The target is prophage minor tail protein Z (GPZ).

Target sequence: MIGVKVEATGINEVINTLGKYESELPSCISRAINRSLEMVKTEQIRKTTESYFAQKSKLLSSVNVFKTSKSNLTGSIISNGRVIGLDHFKLNPKTRTKGKIVQTAVKKGGYKSLPNAFIAYKNGHLGAFERTGKFITKNGRKRETIKRLMSVSAPQMLGNLSILEYLQGYADEKFRMRLEHEINRVIGV

Starting binder sequence: MSVKERARDQLLAFLYELHDGRRAGARRYPEDRGWRLELRSEYSADELRRARRAFRRRLRERLEAEA

Computed backbone of the complex, before any changes:
């Protein structure tokens, strides 16, 4: 039908216009996803540092972004890492101090007492330690072994359930914004 | 509304029918002495192709009905 009515003419022109831009869609989606992934990564780190005393650089070093391609419109953020020593969070005292109970804070909003812990340097690194109760013979003498006290890893902090739930909504919002931006740019509106 | 603005609105409506941000999900993978976190935001190429064909078919049917 030739569009004598405004609505029918408009629909045919819209369909023809869609056809002109269809080849651009995978690229638009890919760029929107990739930009959204970068925004989600930044926001995830921001939200994590709001809840934890973790250093931003430590969190960043654990994160890898895998961008989309034209043939695979899937992107991801992956965090890897082992548990982190308590010395990378809040410790008080910051040096070995007789008669002081070690206090630590991993999450903001609370310190915990570690009455059996002590602060020490081992292999040139500051740490919080506890005695294990196990002995070894070294240089003809029995010596009690110590263990470094560990807390959470970067993936555990970044993967906090409240943060992930928030990030799903954030990701949805940012993807919609970025997709609209990419479509407007291609069509020129 | 211009034709371009109507086309943009139809493209966006089409793309929103794809389950965009709702496919973004987080998985935790426990591993020895550490954890792996995966967060994805995705459209599959197959989903896009199927969705485009369905969208074009519905739009063509609507146009034919208006004739």
């Amino acid at each position: 039908m030739i569009g004598v009515k405004v609505e029918a003419t408009g629909i045919n022109e819209v369909i023809n216009t869609l056809g002109k831009y269809e080849s651009e869609l995978p690229s638009c989606i890919s760029r929107a996803i990739n930009r959204s992934l970068e925004m989600v990564k930044t926001e995830q780190i921001r939200k994590t540092t709001e809840s934890y005393f973790a250093q931003k650089s430590k969190l960043l070093s654990s994160v890898n972004v895998f961008k989309t391609s034209k043939s695979n419109l899937t992107g991801s953020i992956i965090s890897n890492g082992r548990v982190i020593g308590l010395d990378h969070f809040k410790l008080n005292p910051k040096t070995r101090t007789k008669g002081k109970i070690v206090q630590t804070a991993v999450k903001k909003g609370g310190y915990k007492s570690l009455p059996n812990a002590f602060i020490a340097y081992k292999n040139g690194h500051l740490g919080a330690f506890e005695r294990t109760g196990k002995f070894i013979t070294k240089n003809g003498r029995k010596r009690e072994t110590i263990k470094r006290l560990m807390s959470v890893s970067a993936p555990q902090m970044l993967g906090n359930l409240s943060i992930l739930e928030y990030l799903q909504g954030y990701a949805d919002e940012k993807f919609r914004m970025r997709l609209e931006h990419e479509i407007n740019r291609v069509i020129g509106v | 509304m211009s034709v371009k603005e109507r086309a943009r609105d139809q493209l966006l409506a089409f793309l929103y029918e794809l389950h965009d941000g709702r496919r973004a999900g987080a998985r935790r993978y426990p591993e020895d002495r550490g954890w792996r976190l995966e967060l994805r935001s995705e459209y599959s190429a197959d989903e896009l192709r199927r969705a485009r064909r369905a969208f074009r078919r519905r739009l063509r049917e609507r146009l034919e009905a208006e004739a």

All structures and binding effects described here are computed predictions, and none has been measured.

## Trial 1: positions 8, 39 and 43

What happens when the binder takes three swaps, arginine 8 to glutamine, leucine 39 to arginine and tyrosine 43 to asparagine?

The variant ranks lower, so the starting sequence remains the working design. Originally, binder Arg8 hydrogen-bonds to target Asn184 and rests on Ile183 and Ile187. Binder Leu39 pairs its backbone with target Ile77, and binder Tyr43 covers the target's Ile29, Leu73 and Phe175. The variant cannot be placed reliably, so its contacts are unknown. Losing hydrophobic surface at 39 and 43 is a plausible cost, but no single swap can be blamed.

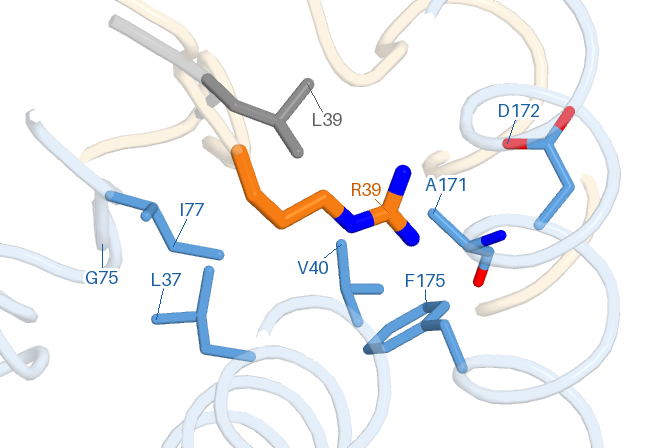
Leucine 39 to arginine is overlaid on the earlier pose near target Val40, Ile77 and Phe175, with the old side chain gray, the new one orange and target residues blue. Throughout, dashed lines are the polar contacts of just the one model drawn; the text follows the consensus of the predictions, so the two can differ.

## Trial 2: positions 4, 28 and 63

How does the binder fare with lysine 4 to tryptophan, arginine 28 to leucine and leucine 63 to histidine?

It underperforms in silico and is set aside. In the working design, Lys4 lies against target Ile187 and hydrogen-bonds to its backbone, Arg28 only grazes the target, and Leu63 meets target Ile11. No dependable pose emerges after the swaps. Tryptophan lacks lysine's flexible reach, and histidine is a more polar partner for isoleucine, so either might contribute.

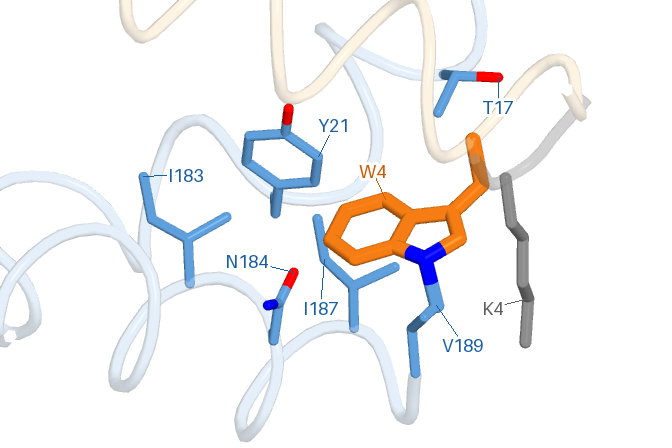
Lysine 4 to tryptophan is shown with target Tyr21, Ile183 and Ile187.

## Trial 3: positions 24, 40 and 42

What follows from alanine 24 to proline, arginine 40 to glutamine and glutamate 42 to asparagine?

The ranking is about the same, and the working design stays. Where binder Ala24 skims target Gln168 and Ala171, proline packs against both and adds a backbone hydrogen bond to Gln168. Meanwhile, the shorter side chains at binder positions 40 and 42 largely let go of target Thr74. Gain and loss may cancel, or both may be minor.

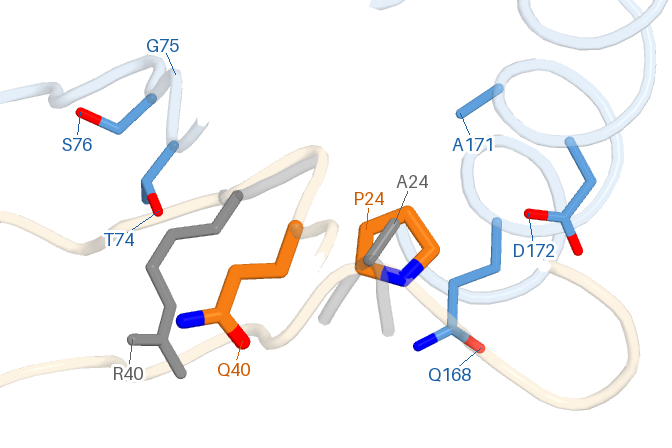
Alanine 24 to proline and arginine 40 to glutamine appear with target Thr74, Gln168 and Ala171.

## Trial 4: positions 14 and 15

What do phenylalanine 14 to valine and leucine 15 to glutamate do in the binder's first helix?

They give what is expected to be a weaker binder, and neither is kept. Binder Leu15 sits among the target's Ile29, Leu179 and Ile183, where burying a carboxylate would probably be costly. Binder Phe14 has no lasting target contact, though it could support the binder's own fold. The variant's placement is too uncertain to separate these explanations.

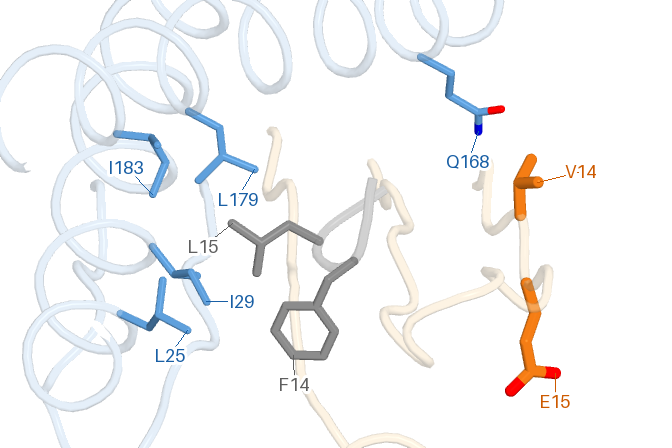
Leucine 15 to glutamate and phenylalanine 14 to valine are superposed on the earlier pose near target Ile29, Leu179 and Ile183.

## Trial 5: position 35

What is the effect of tryptophan 35 to tyrosine alone?

The variant is level by the score and is not adopted. Both rings, on the binder's second strand, lie against target Pro155 and Gln156, although the backbone hydrogen bond to target Gly81 drops out with tyrosine. The smaller aromatic ring seems sufficient here.

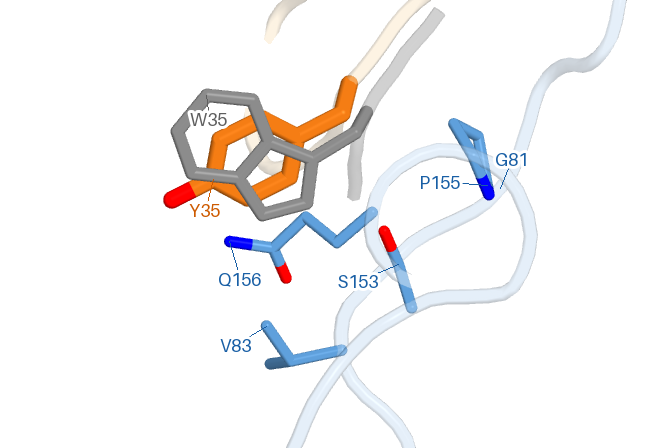
Tryptophan 35 to tyrosine is drawn beside target Gly81, Pro155 and Gln156.

## Trial 6: positions 39, 43 and 67

Where do leucine 39 to asparagine, tyrosine 43 to arginine and alanine 67 to tyrosine leave the binder?

It ranks lower, and the swaps are dropped. Binder Ala67 has no regular partner on the target, whereas Leu39 and Tyr43 bond to the backbone of target Ile77 and Leu73, respectively. As in trial 1, strongly polar replacements at both positions accompany an unreliable pose. This suggests that at least one needs a hydrophobic side chain.

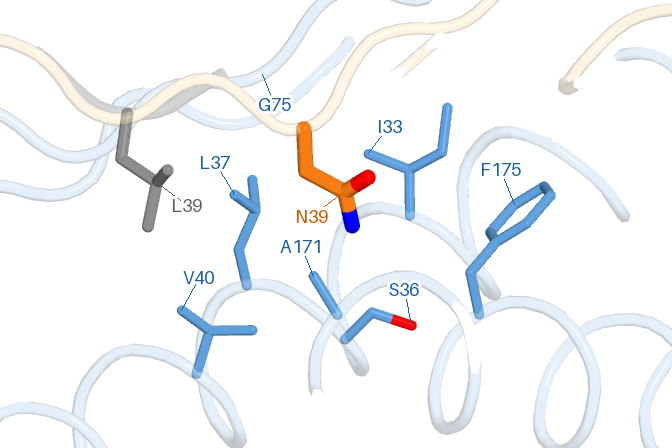
Leucine 39 to asparagine is laid over the earlier pose among target Leu37, Val40 and Phe175.

## Trial 7: position 7

How does alanine 7 to phenylalanine compare with the working design?

It performs about equally in silico, so alanine stays. Binder Ala7 touches target Thr17, while the ring reaches target Leu18, Tyr21 and Ile187. Some contacts form elsewhere, but binder Val3, Arg6 and Gln10 lose theirs with target Glu13, Gly10 and Val14. The ring may gain packing at the price of shifting its helix.

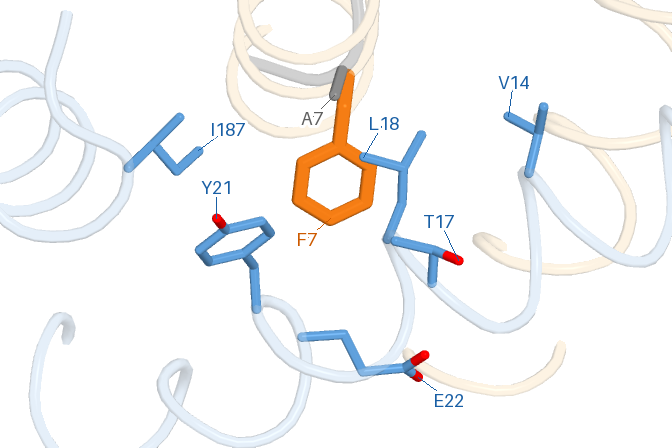
Alanine 7 to phenylalanine is shown with target Thr17, Leu18, Tyr21 and Ile187.

## Trial 8: position 41

What comes of serine 41 to asparagine in the binder's second strand?

This swap ranks higher and enters the working design. Asparagine keeps serine's backbone hydrogen bond to target Gly75 and also reaches target Ile33. Elsewhere, binder Arg23 gains contact with target Gln168. The somewhat larger side chain probably fills spare room without disturbing the strand pairing.

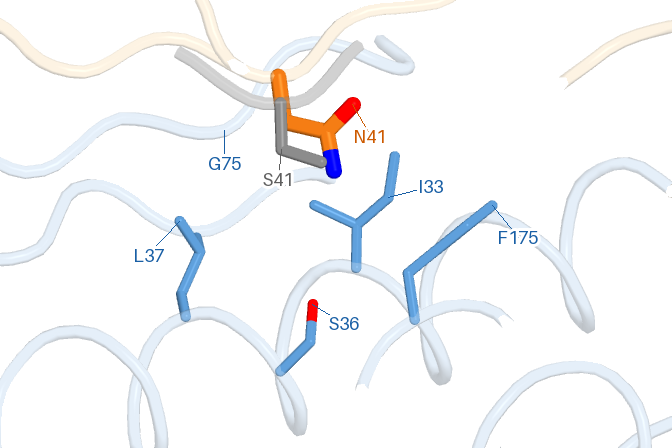
Serine 41 to asparagine appears with target Ile33, Gly75 and Phe175.

## Trial 9: positions 7 and 16

What happens with alanine 7 to leucine together with tyrosine 16 to phenylalanine?

The pair outperforms the working design in silico, and both are carried forward. Binder Leu7 retains target Thr17 and adds Leu18 and Tyr21. Binder Phe16 gives up the hydrogen bond that tyrosine makes to target Glu180 in the working design, but keeps target Arg176 and gains Leu179. Binder Asp20 also forms a salt bridge with target Arg176.

Better hydrophobic packing is a reasonable explanation. Since phenylalanine at 7 makes no clear difference, bulk alone seems insufficient there, and leucine's share of this gain is unknown.

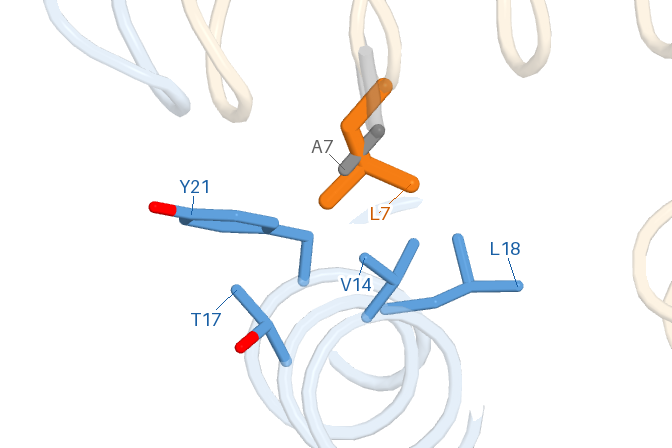
Alanine 7 to leucine is drawn against target Thr17, Leu18 and Tyr21.

## Trial 10: position 63

What does leucine 63 to valine do in the binder's second helix?

The result is inferior by the score, so leucine is retained. Binder Leu63 now spans target Ile11 and Val14, but valine reaches only Ile11. The hydrogen bond from binder Arg60 to target Asn12 also disappears. Valine's shorter reach and lower helix propensity could both matter.

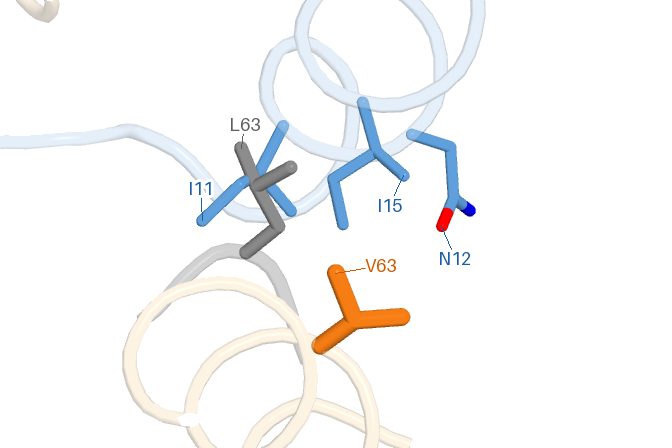
Leucine 63 to valine is shown near target Ile11, Asn12 and Ile15, with the old binder overlaid on the new pose.

## Trial 11: positions 23, 37 and 43

How do arginine 23 to valine, leucine 37 to serine and tyrosine 43 to methionine fare together?

The variant is expected to be a stronger binder and becomes the working design. Binder Val23 extends arginine's contact with target Asp172 to Gln168 and Ala171. Binder Leu37 by now only brushes target Ile77, whereas serine restores backbone pairing with target Ser79 and touches Pro155. Binder Met43 keeps tyrosine's contacts with target Ile29 and Leu73 and recovers the backbone bond to Leu73.

Closer strand pairing may outweigh the loss of the salt bridge between binder Asp20 and target Arg176, though the swaps cannot be credited separately. Position 43 evidently can do without a ring.

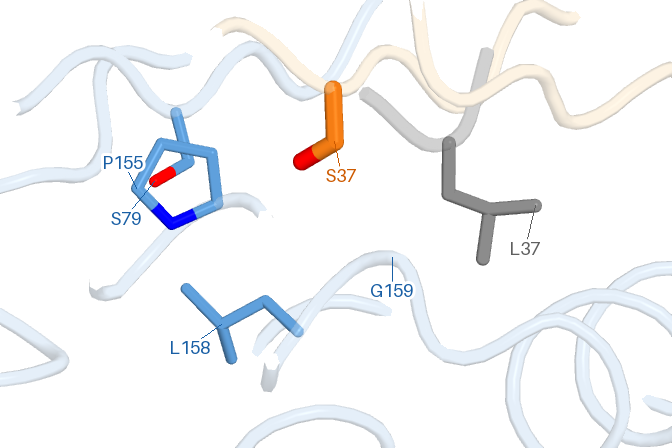
Leucine 37 to serine is shown by target Ser79, Pro155 and Leu158, with the old binder superposed on the new pose.

## Trial 12: positions 35, 37 and 65

What results from tryptophan 35 to tyrosine, serine 37 to glutamate and alanine 65 to glutamate?

The combination ranks lower and is discarded. Binder Tyr35 keeps tryptophan's contacts and adds target Val83. Binder Glu37 keeps serine's and adds target Gly159 and a hydrogen bond to Gln44. Position 65 stays clear of the target, while binder Met43 loses its packing on target Leu73.

These contacts do not readily explain the drop. Tyrosine is neutral in trial 5, so suspicion leans toward the glutamates, perhaps a charge confined at 37.

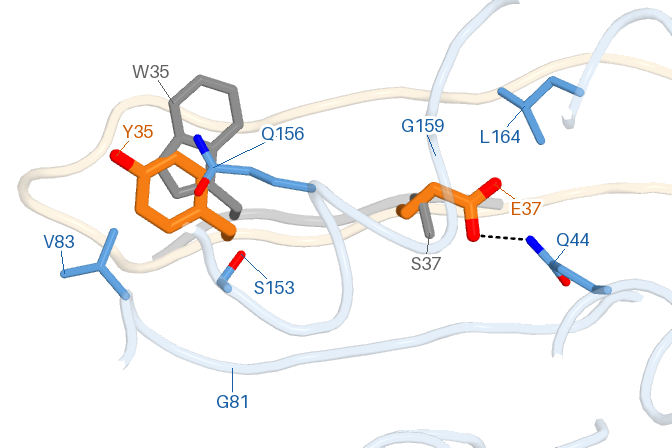
Tryptophan 35 to tyrosine and serine 37 to glutamate appear with target Gln44, Val83, Gln156 and Gly159.

## Trial 13: positions 27, 36 and 55

How does the binder respond to arginine 27 to lysine, arginine 36 to isoleucine and phenylalanine 55 to tyrosine?

It underperforms in silico, leaving the working design unchanged. Binder Arg27 packs against target Gln156 and Gly159, and binder Arg36 against target Ile78, but their replacements make only glancing contact. Binder Tyr55 meets target Leu18 just as phenylalanine does. Looser packing by the two strands may be responsible, although a cost from the new hydroxyl cannot be excluded.

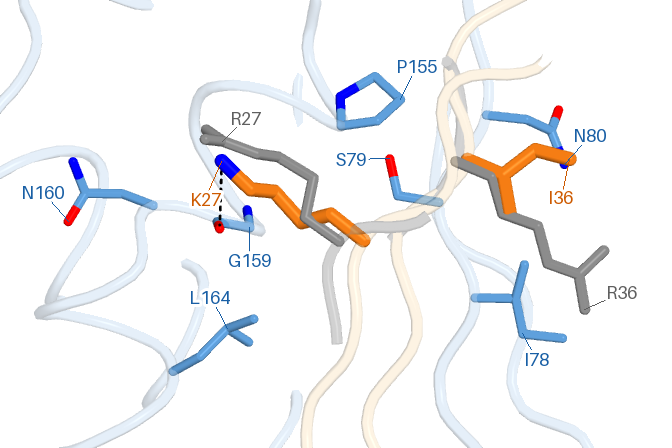
Arginine 27 to lysine and arginine 36 to isoleucine are drawn with target Ile78, Pro155 and Gly159.

## Trial 14: position 27

What about arginine 27 to leucine by itself?

Leucine is superior by the score and joins the working design. On the binder's first strand, it keeps contact with target Gln156 and exchanges Gly159 for Pro155. A compact nonpolar side chain probably suits the proline ring better than a long charged one, which also fits lysine's faint contact in trial 13.

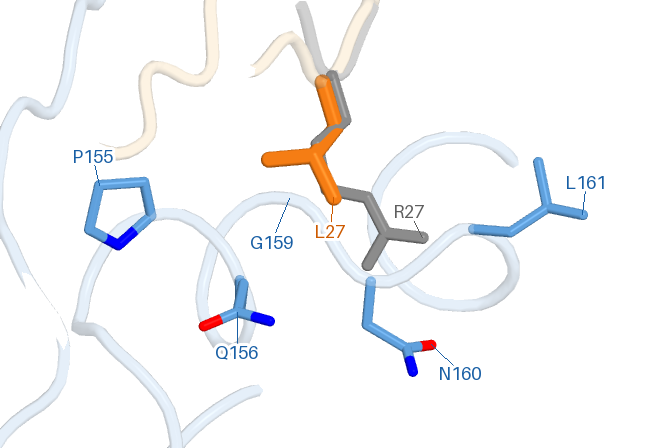
Arginine 27 to leucine is shown beside target Pro155, Gln156 and Gly159.

## Trial 15: positions 25, 59 and 62

What follows from glycine 25 to alanine, leucine 59 to phenylalanine and arginine 62 to glutamine?

The variant ranks higher, and all three swaps are kept. Binder Ala25 packs against target Leu164 and Gln168, and a backbone hydrogen bond to Gln168 now comes from binder Val23 instead of position 25. Binder Phe59 meets target Val14, where leucine met Ile15. Position 62 has no persistent target contact either way. Added nonpolar surface and a less flexible strand may both help, but their shares are unresolved.

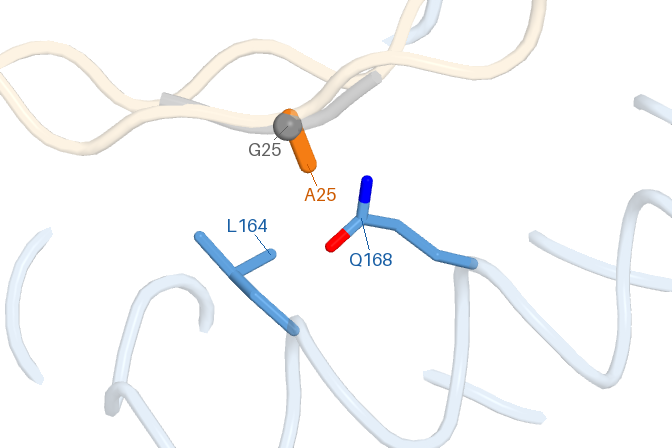
Glycine 25 to alanine appears with target Leu164 and Gln168.

## What this target wants

The best design carries the swaps from trials 8, 9, 11, 14 and 15. It ranks far higher than the start, and its interface is predicted with confidence.

Final binder sequence: MSVKERLRDQLLAFLFELHDGRVAAALRYPEDRGWRSELRNEMSADELRRARRAFRRRFREQLEAEA

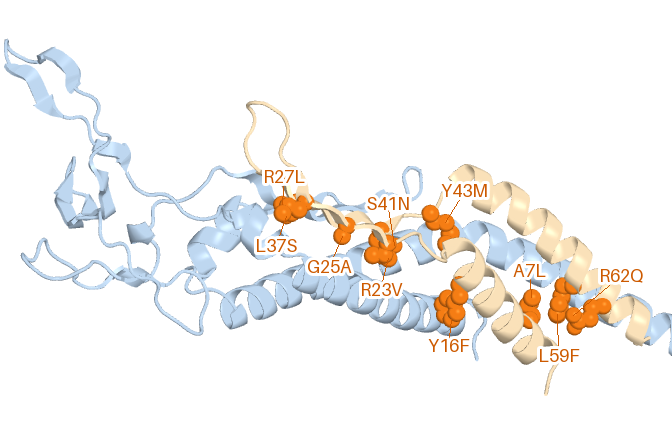
The final complex shows the target in pale blue and the binder in pale orange, with side chains that differ from the start as orange spheres.

The predictions favor a binder that pairs one strand with the target and lays hydrophobic side chains along the target's helices. Binder positions 35, 37, 39, 41 and 43 make backbone bonds along target Leu73 to Gly81. The favored set is an aromatic ring at 35, serine at 37, leucine at 39, asparagine at 41 and methionine at 43, with Arg36 against target Ile78.

On the binder's first helix, leucines at 7, 11, 12 and 15 and Phe16 cover a surface that includes target Leu18, Tyr21, Leu25, Leu179 and Ile183, while binder Lys4 and Arg8 supply hydrogen bonds. On its second helix, Phe55, Phe59 and Leu63 cover target Leu18, Val14 and Ile11. Its first strand does best with compact nonpolar residues at 23, 25 and 27, facing target Gln168, Leu164 and Pro155.

Single swaps support Asn41, Leu27 and Leu63, while the other preferences rest on combined swaps or modelled contacts. The predictions argue against shortening Leu63 and, less certainly, against charge at 15 or 37 and strongly polar side chains at 39 and 43 together.